# Fitting a helical minibinder to a PadR family regulator

This site on a DNA-binding transcriptional regulator of the PadR family mixes flexible, positively charged arginines with broad tyrosine rings. A binder has to make up for the water it strips from those charges while fitting an uneven surface of helices, strands and loops. All structures and binding effects described here are computed, and none is measured.

Target sequence: MKAQALHGHLDALLLAVLEGGALHGYAIIEALRVRSEGNLDLPTGTIYPALRRLERAGHVASTWSTVNGRERRTYELTDTGRRALAGERAGWHEFSSTVGRFLDPATPPANPA

Starting 73-residue binder: SARREARELLRRAKEEFRGQELSLEEAKALLARIMEEFDALYPGMSDDLADEVFNFFDEMMDRIEELAEEAAQ

Mutations are always in the binder, and each mutant is compared with the template, the best design so far.

## Pro43→Ala, Asp58→Asn, Glu65→Lys

Binder Pro43, in helix 2, has no steady partner. In helix 3, Asp58 hydrogen-bonds to target Tyr48 and Tyr75, and both it and Glu65 pair with target Arg52. Where these mutations are made, predicted affinity plunges. No reliable pose emerges, plausibly because acids facing an arginine become neutral or positive.

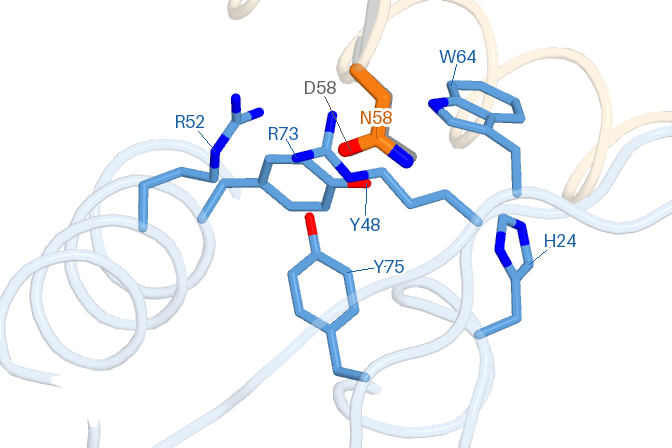
Asp58→Asn laid onto the template's pose, with the old side chain gray, the new one orange, and target residues including Tyr48, Arg52 and Tyr75 blue. The close-ups each come from a single predicted structure, whose polar contacts are dashed; some don't hold up in repeat predictions, and the text doesn't count them.

## Met35→Arg, Phe54→Leu, Met61→Phe

Met35, in helix 2, touches target Thr44 and Tyr48. Phe54 nestles among target His24, Gly25, Tyr26, Ile29 and Tyr48, while Met61 meets target Tyr48 and Arg52. The bottom line is much poorer predicted binding. The pose is uncertain, but disrupted packing around target Tyr48 is a reasonable suspect.

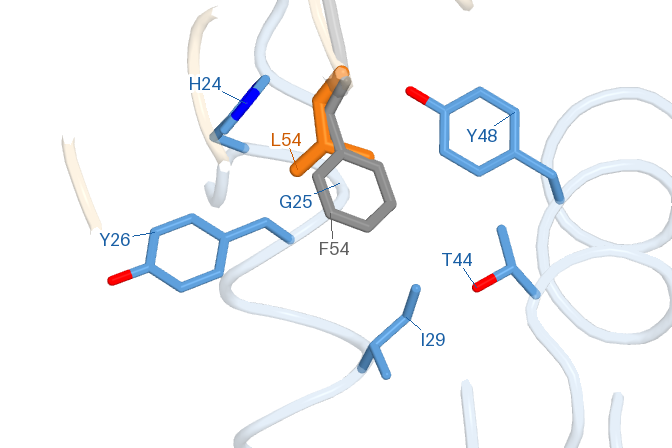
Phe54→Leu laid onto the template's pose, near target His24, Tyr26, Ile29 and Tyr48.

## Met61→Glu, Glu65→Trp

Both original residues engage target Arg52, Met61 through packing and Glu65 through charge. The mutations render the binder less potent in the prediction. With no dependable pose, the cause stays open.

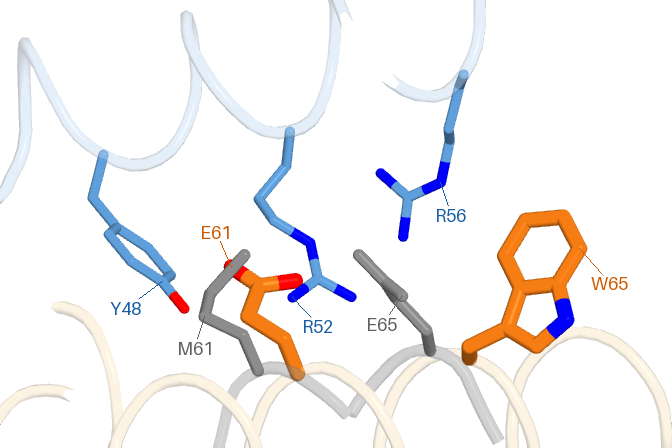
Met61→Glu and Glu65→Trp with target Tyr48, Arg52 and Arg56.

## Met35→Leu, Phe57→Asp, Glu65→Pro

Met35 and Phe57 cover target Thr44 and Tyr48, and Glu65 pairs with target Arg52. The prediction flags affinity as sharply down. The binding mode is unresolved, though aspartate removes nonpolar surface and proline may distort helix 3.

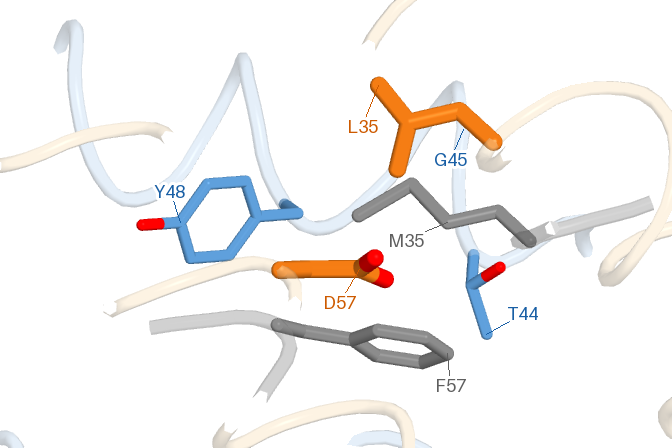
Met35→Leu and Phe57→Asp with target Thr44, Gly45 and Tyr48.

## Ala50→Pro, Asp58→Trp

Ala50 rests against target Tyr26, and Asp58 links target Tyr48, Arg52 and Tyr75. With these mutations, computed affinity falls steeply. No clear pose results: proline may strain the helix, and bulky tryptophan cannot reproduce a carboxylate's bonds.

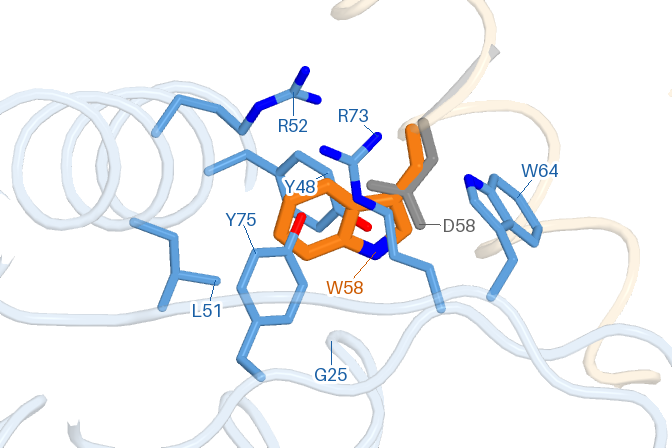
Asp58→Trp laid onto the template's pose, near target Tyr48, Arg52, Trp64 and Tyr75.

## Asp39→Glu, Ala50→Ser, Asp58→Glu

Asp39 hydrogen-bonds to the backbone and side chain of target Thr44. Ala50 touches target Tyr26, and Asp58 sits in the polar network around target Arg52. The net result is poorer predicted binding, without a trustworthy pose. Charge is unchanged, so altered reach or polarity may be responsible.

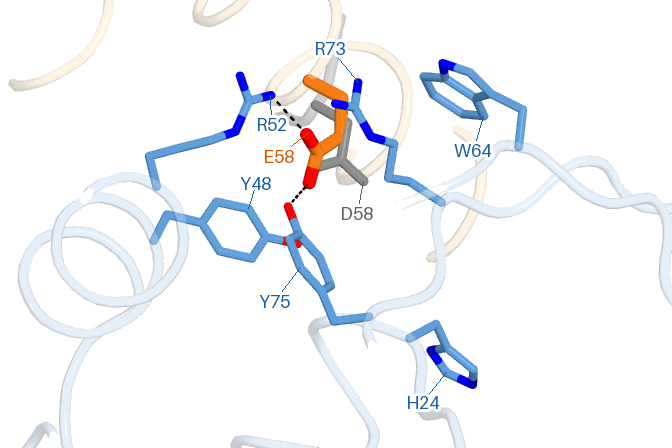
Asp58→Glu with target Tyr48, Arg52, Arg73 and Tyr75.

## Phe54→Tyr, Asp58→Gln

Phe54 lies against target Gly25, Ile29 and their neighbors, while Asp58 offsets the charge of target Arg52. The pair leaves the binder far less potent, as modelled. Its placement is unclear; the added hydroxyl may fit badly, and an amide cannot form the salt bridge.

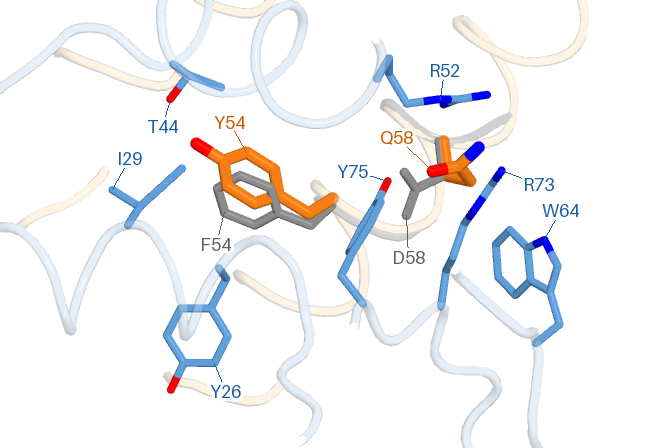
Phe54→Tyr and Asp58→Gln laid onto the template's pose, near target Tyr26, Ile29, Arg52 and Tyr75.

## Lys14→Arg, Asp51→Tyr

Lys14, in helix 1, makes no lasting target contact, whereas Asp51 forms salt bridges with target Arg70 and Arg72. Predicted affinity registers a rise, and this mutant becomes the template. Tyr51 lies against target His24, Tyr26 and Arg72, while binder Arg14 stays off the interface. The likely explanation is that ring packing outweighs the lost salt bridges.

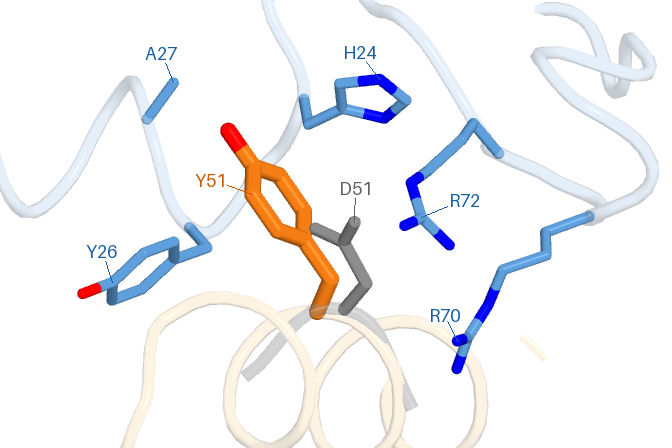
Asp51→Tyr with target His24, Tyr26, Arg70 and Arg72.

## Glu52→Asp, Asn55→Asp, Asp58→Glu

Glu52 grazes target Arg70, Asn55 contacts target Trp64 and the Glu71 backbone, and Asp58 bonds to target Tyr48, Arg52 and Tyr75. Where these mutations are made, predicted affinity climbs, and all three are carried forward.

Asp52 pairs with target Arg70 and Arg72, and Asp55 bonds to target His24 and Arg72. Glu58 keeps the earlier polar bonds and adds a salt bridge to target Arg73. Binder Tyr51 also reaches target Val67 and Asn68. Better charge matching probably helps, but Asp58→Glu also appears in an earlier, weaker mutant, so it cannot take the credit alone.

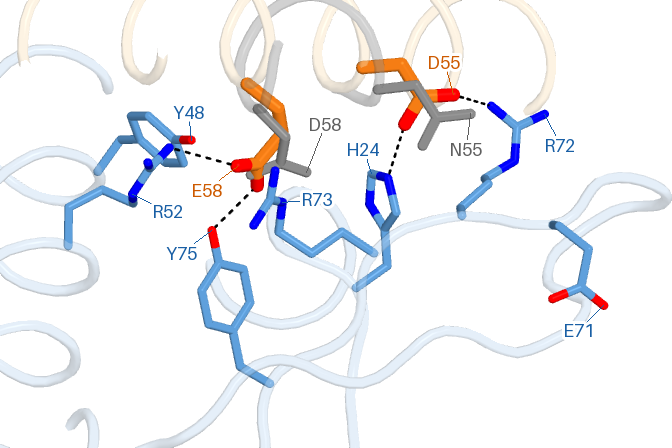
Asp58→Glu and Asn55→Asp with target His24, Arg52, Arg72 and Arg73.

## Ala50→Leu, Glu65→Gln

Ala50 touches target Tyr26, and Glu65 now pairs with target Arg52 and Arg56. The upshot is much poorer predicted binding. Leu50 still meets target Tyr26, but Gln65 disengages and binder Tyr51 loses target Val67 and Asn68. Leucine's bulk, the missing charge or both could be to blame.

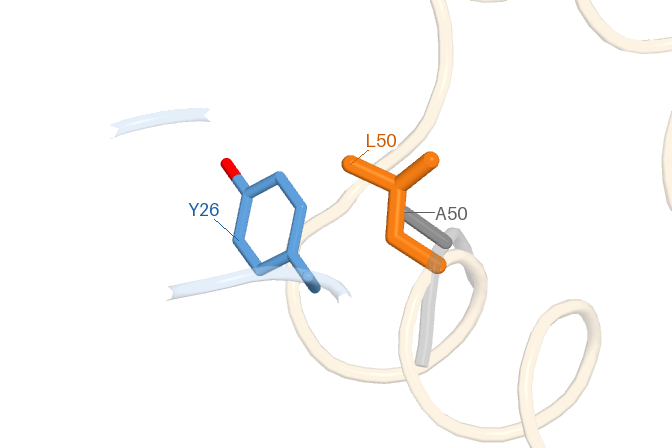
Ala50→Leu beside target Tyr26.

## Ala50→Met, Phe57→Asp, Met61→Arg

Ala50 contacts target Tyr26, Phe57 target Thr44, and Met61 target Tyr48 and Arg52. These mutations are predicted to render the binder far less potent. No convincing pose remains, perhaps because nonpolar contacts turn charged and binder Arg61 would face another arginine.

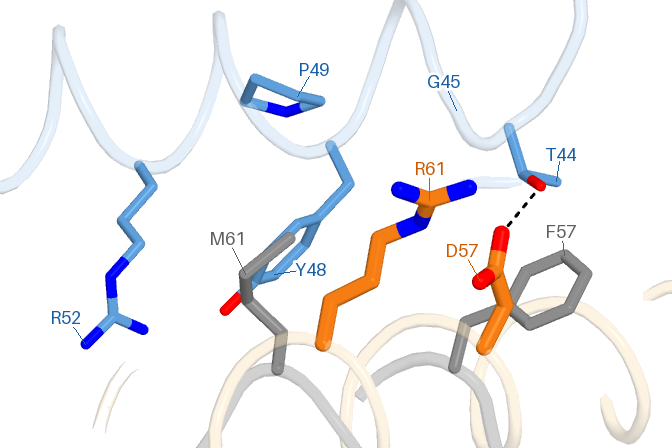
Met61→Arg and Phe57→Asp with target Thr44, Tyr48 and Arg52.

## Asp55→Asn, Asp62→Glu

Asp55 bonds to target His24 and Arg72, and Asp62 bridges target Arg52 and Arg73. The affinity prediction points steeply down. Asn55 returns to target Trp64 and Glu71, while Glu62 keeps target Arg73 but trades Arg52 for a hydrogen bond to Trp64. The lost salt bridges seem to matter more than their replacements.

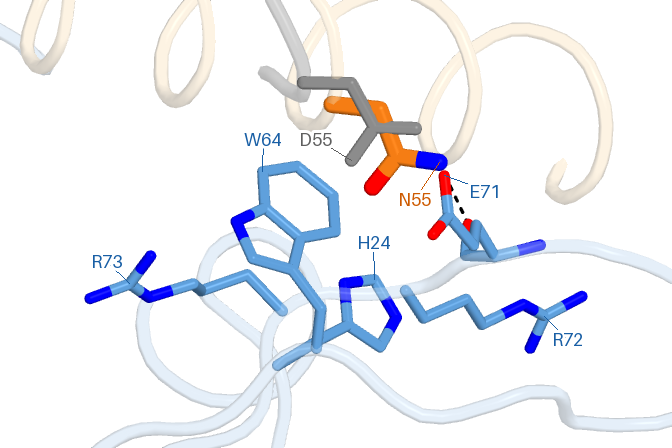
Asp55→Asn with target His24, Trp64, Glu71 and Arg72.

## Asp52→Glu, Met61→Glu

Asp52 pairs with target Arg70 and Arg72, and Met61 lies across target Tyr48 and Arg52. With both mutated, expected affinity drops sharply. Glu52 retains only target Arg70, and Glu61 only target Tyr48. Binder Tyr51 also loses contacts. Extra negative charge apparently does little unless it is well placed.

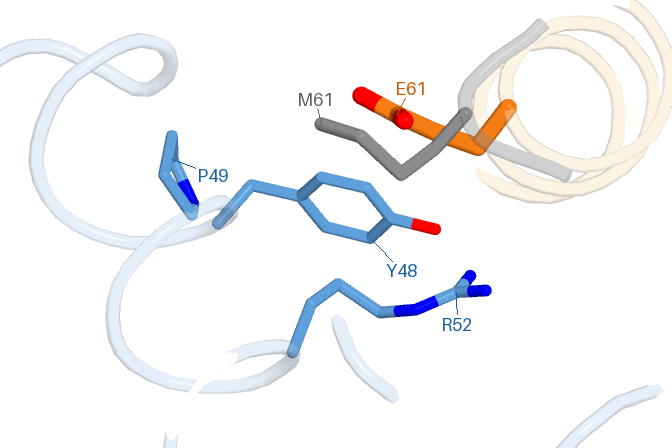
Met61→Glu with target Tyr48, Pro49 and Arg52.

## Tyr42→Arg, Glu65→Ile

Tyr42, in helix 2, touches target Tyr26 and Arg33 and hydrogen-bonds to target Glu30. Glu65 pairs with target Arg52 and Arg56. The bottom line is improved predicted binding, making this the new template.

Arg42 still leans on target Tyr26 and forms salt bridges with target Glu30 and Asp41, while Ile65 only brushes target Arg52. Matching that acidic patch probably drives the gain, although neither mutation is tested alone.

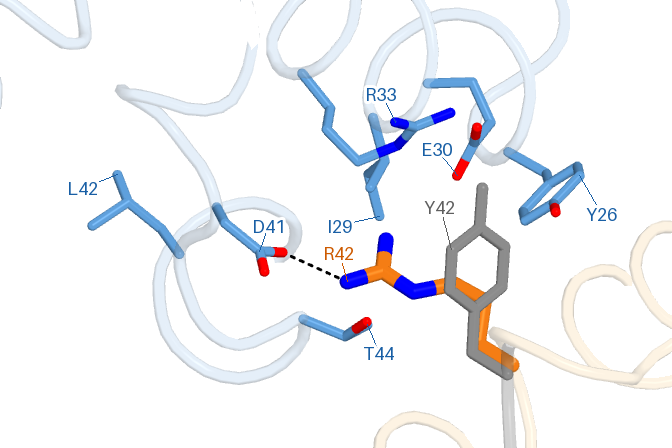
Tyr42→Arg with target Tyr26, Glu30, Arg33 and Asp41.

## Arg4→Glu, Phe54→Ala

Arg4, in helix 1, has no steady target partner, while Phe54 fits among target His24, Gly25, Tyr26, Ile29 and Tyr48. The mutations make the modelled binder far less potent. Glu4 remains uninvolved, Ala54 scarcely reaches the surface, and binder Glu58 loses its hydrogen bond to target Tyr48. The missing ring is the likeliest cause.

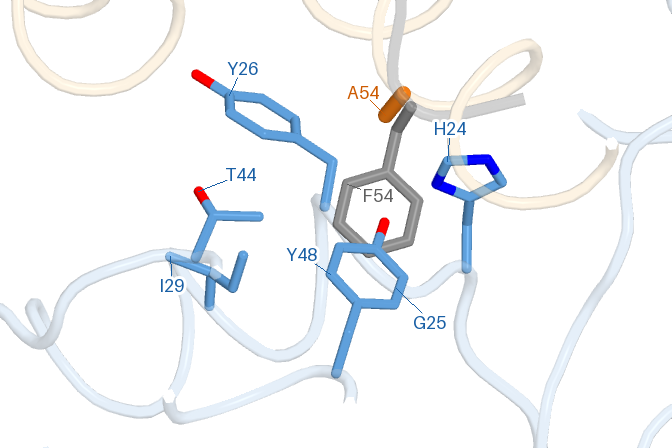
Phe54→Ala with target His24, Tyr26, Ile29 and Tyr48.

## Tyr51→Val, Asp62→Trp

Tyr51 spans target His24, Tyr26, Val67, Asn68 and Arg72, and Asp62 bridges target Arg52 and Arg73. Computed affinity is flagged as far lower. Val51 makes only glancing contact, and Trp62 packs against the arginines without balancing their charge. The binder shifts, losing helix 2 contacts, which probably adds to the cost.

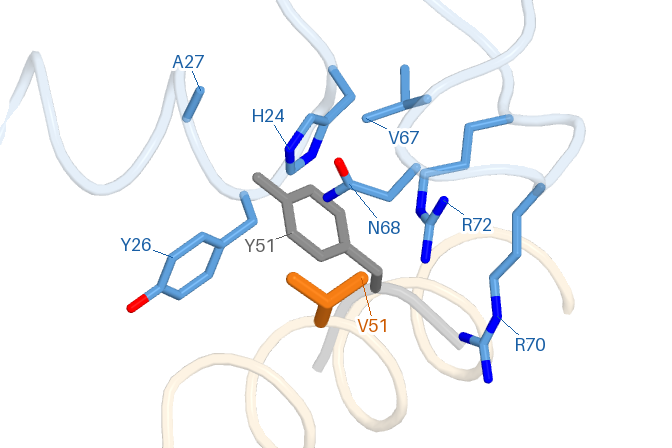
Tyr51→Val with target His24, Tyr26, Val67, Asn68 and Arg72.

## Phe38→Val, Tyr51→Ala

Both rings touch target Tyr26, Phe38 from helix 2 and Tyr51 from helix 3. Where they are replaced, predicted affinity tumbles. Val38 loses contact, Ala51 hardly reaches the target, and the pose moves, suggesting that one or both rings help seat the binder.

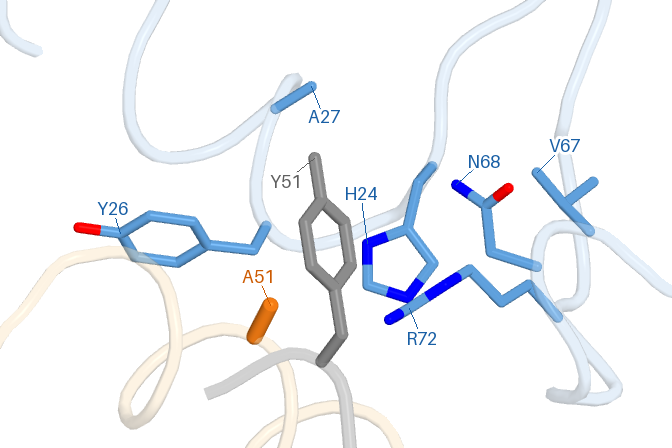
Tyr51→Ala with target His24, Tyr26, Val67, Asn68 and Arg72.

## What this target wants from a binder

The best design is the Tyr42→Arg, Glu65→Ile mutant, which inherits Lys14→Arg, Asp51→Tyr, Glu52→Asp, Asn55→Asp and Asp58→Glu. It is predicted to bind far better than the starting binder, with a confidently modelled interface.

Final sequence: SARREARELLRRAREEFRGQELSLEEAKALLARIMEEFDALRPGMSDDLAYDVFDFFEEMMDRIIELAEEAAQ

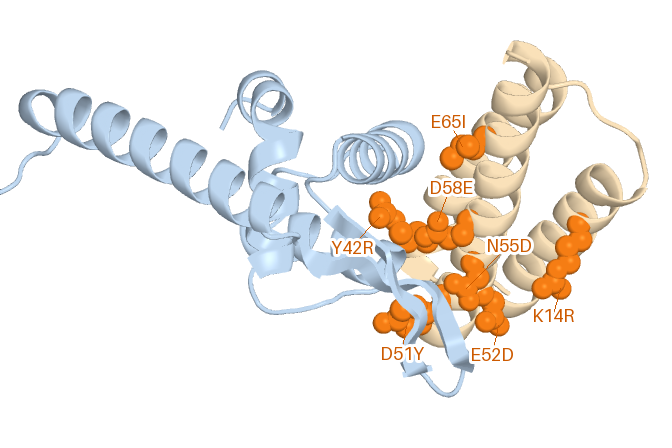
The final complex, with the target pale blue, the binder pale orange, and side chains that differ from the start as orange spheres.

The predictions favor aromatic rings at binder positions 51 and 54, packed around target His24 and Tyr26, with Phe38 and a small Ala50 alongside. The binder's nonpolar Met35, Phe57 and Met61 cover the target helix bearing Thr44 and Tyr48, and binder Asp39 hydrogen-bonds to that threonine.

Around this packing, they favor locally matched charges. Binder Asp52 and Asp55 serve the target's Arg70 and Arg72 patch, binder Glu58 and Asp62 meet target Arg52 and Arg73, and binder Arg42 faces target Glu30 and Asp41. Position 65 can do without its acid.

Because the mutations come in groups, individual effects remain inferences. Still, the predictions argue against shrinking the central rings, neutralizing the acids at 55, 58 or 62, charging the nonpolar positions, or putting proline in helix 3.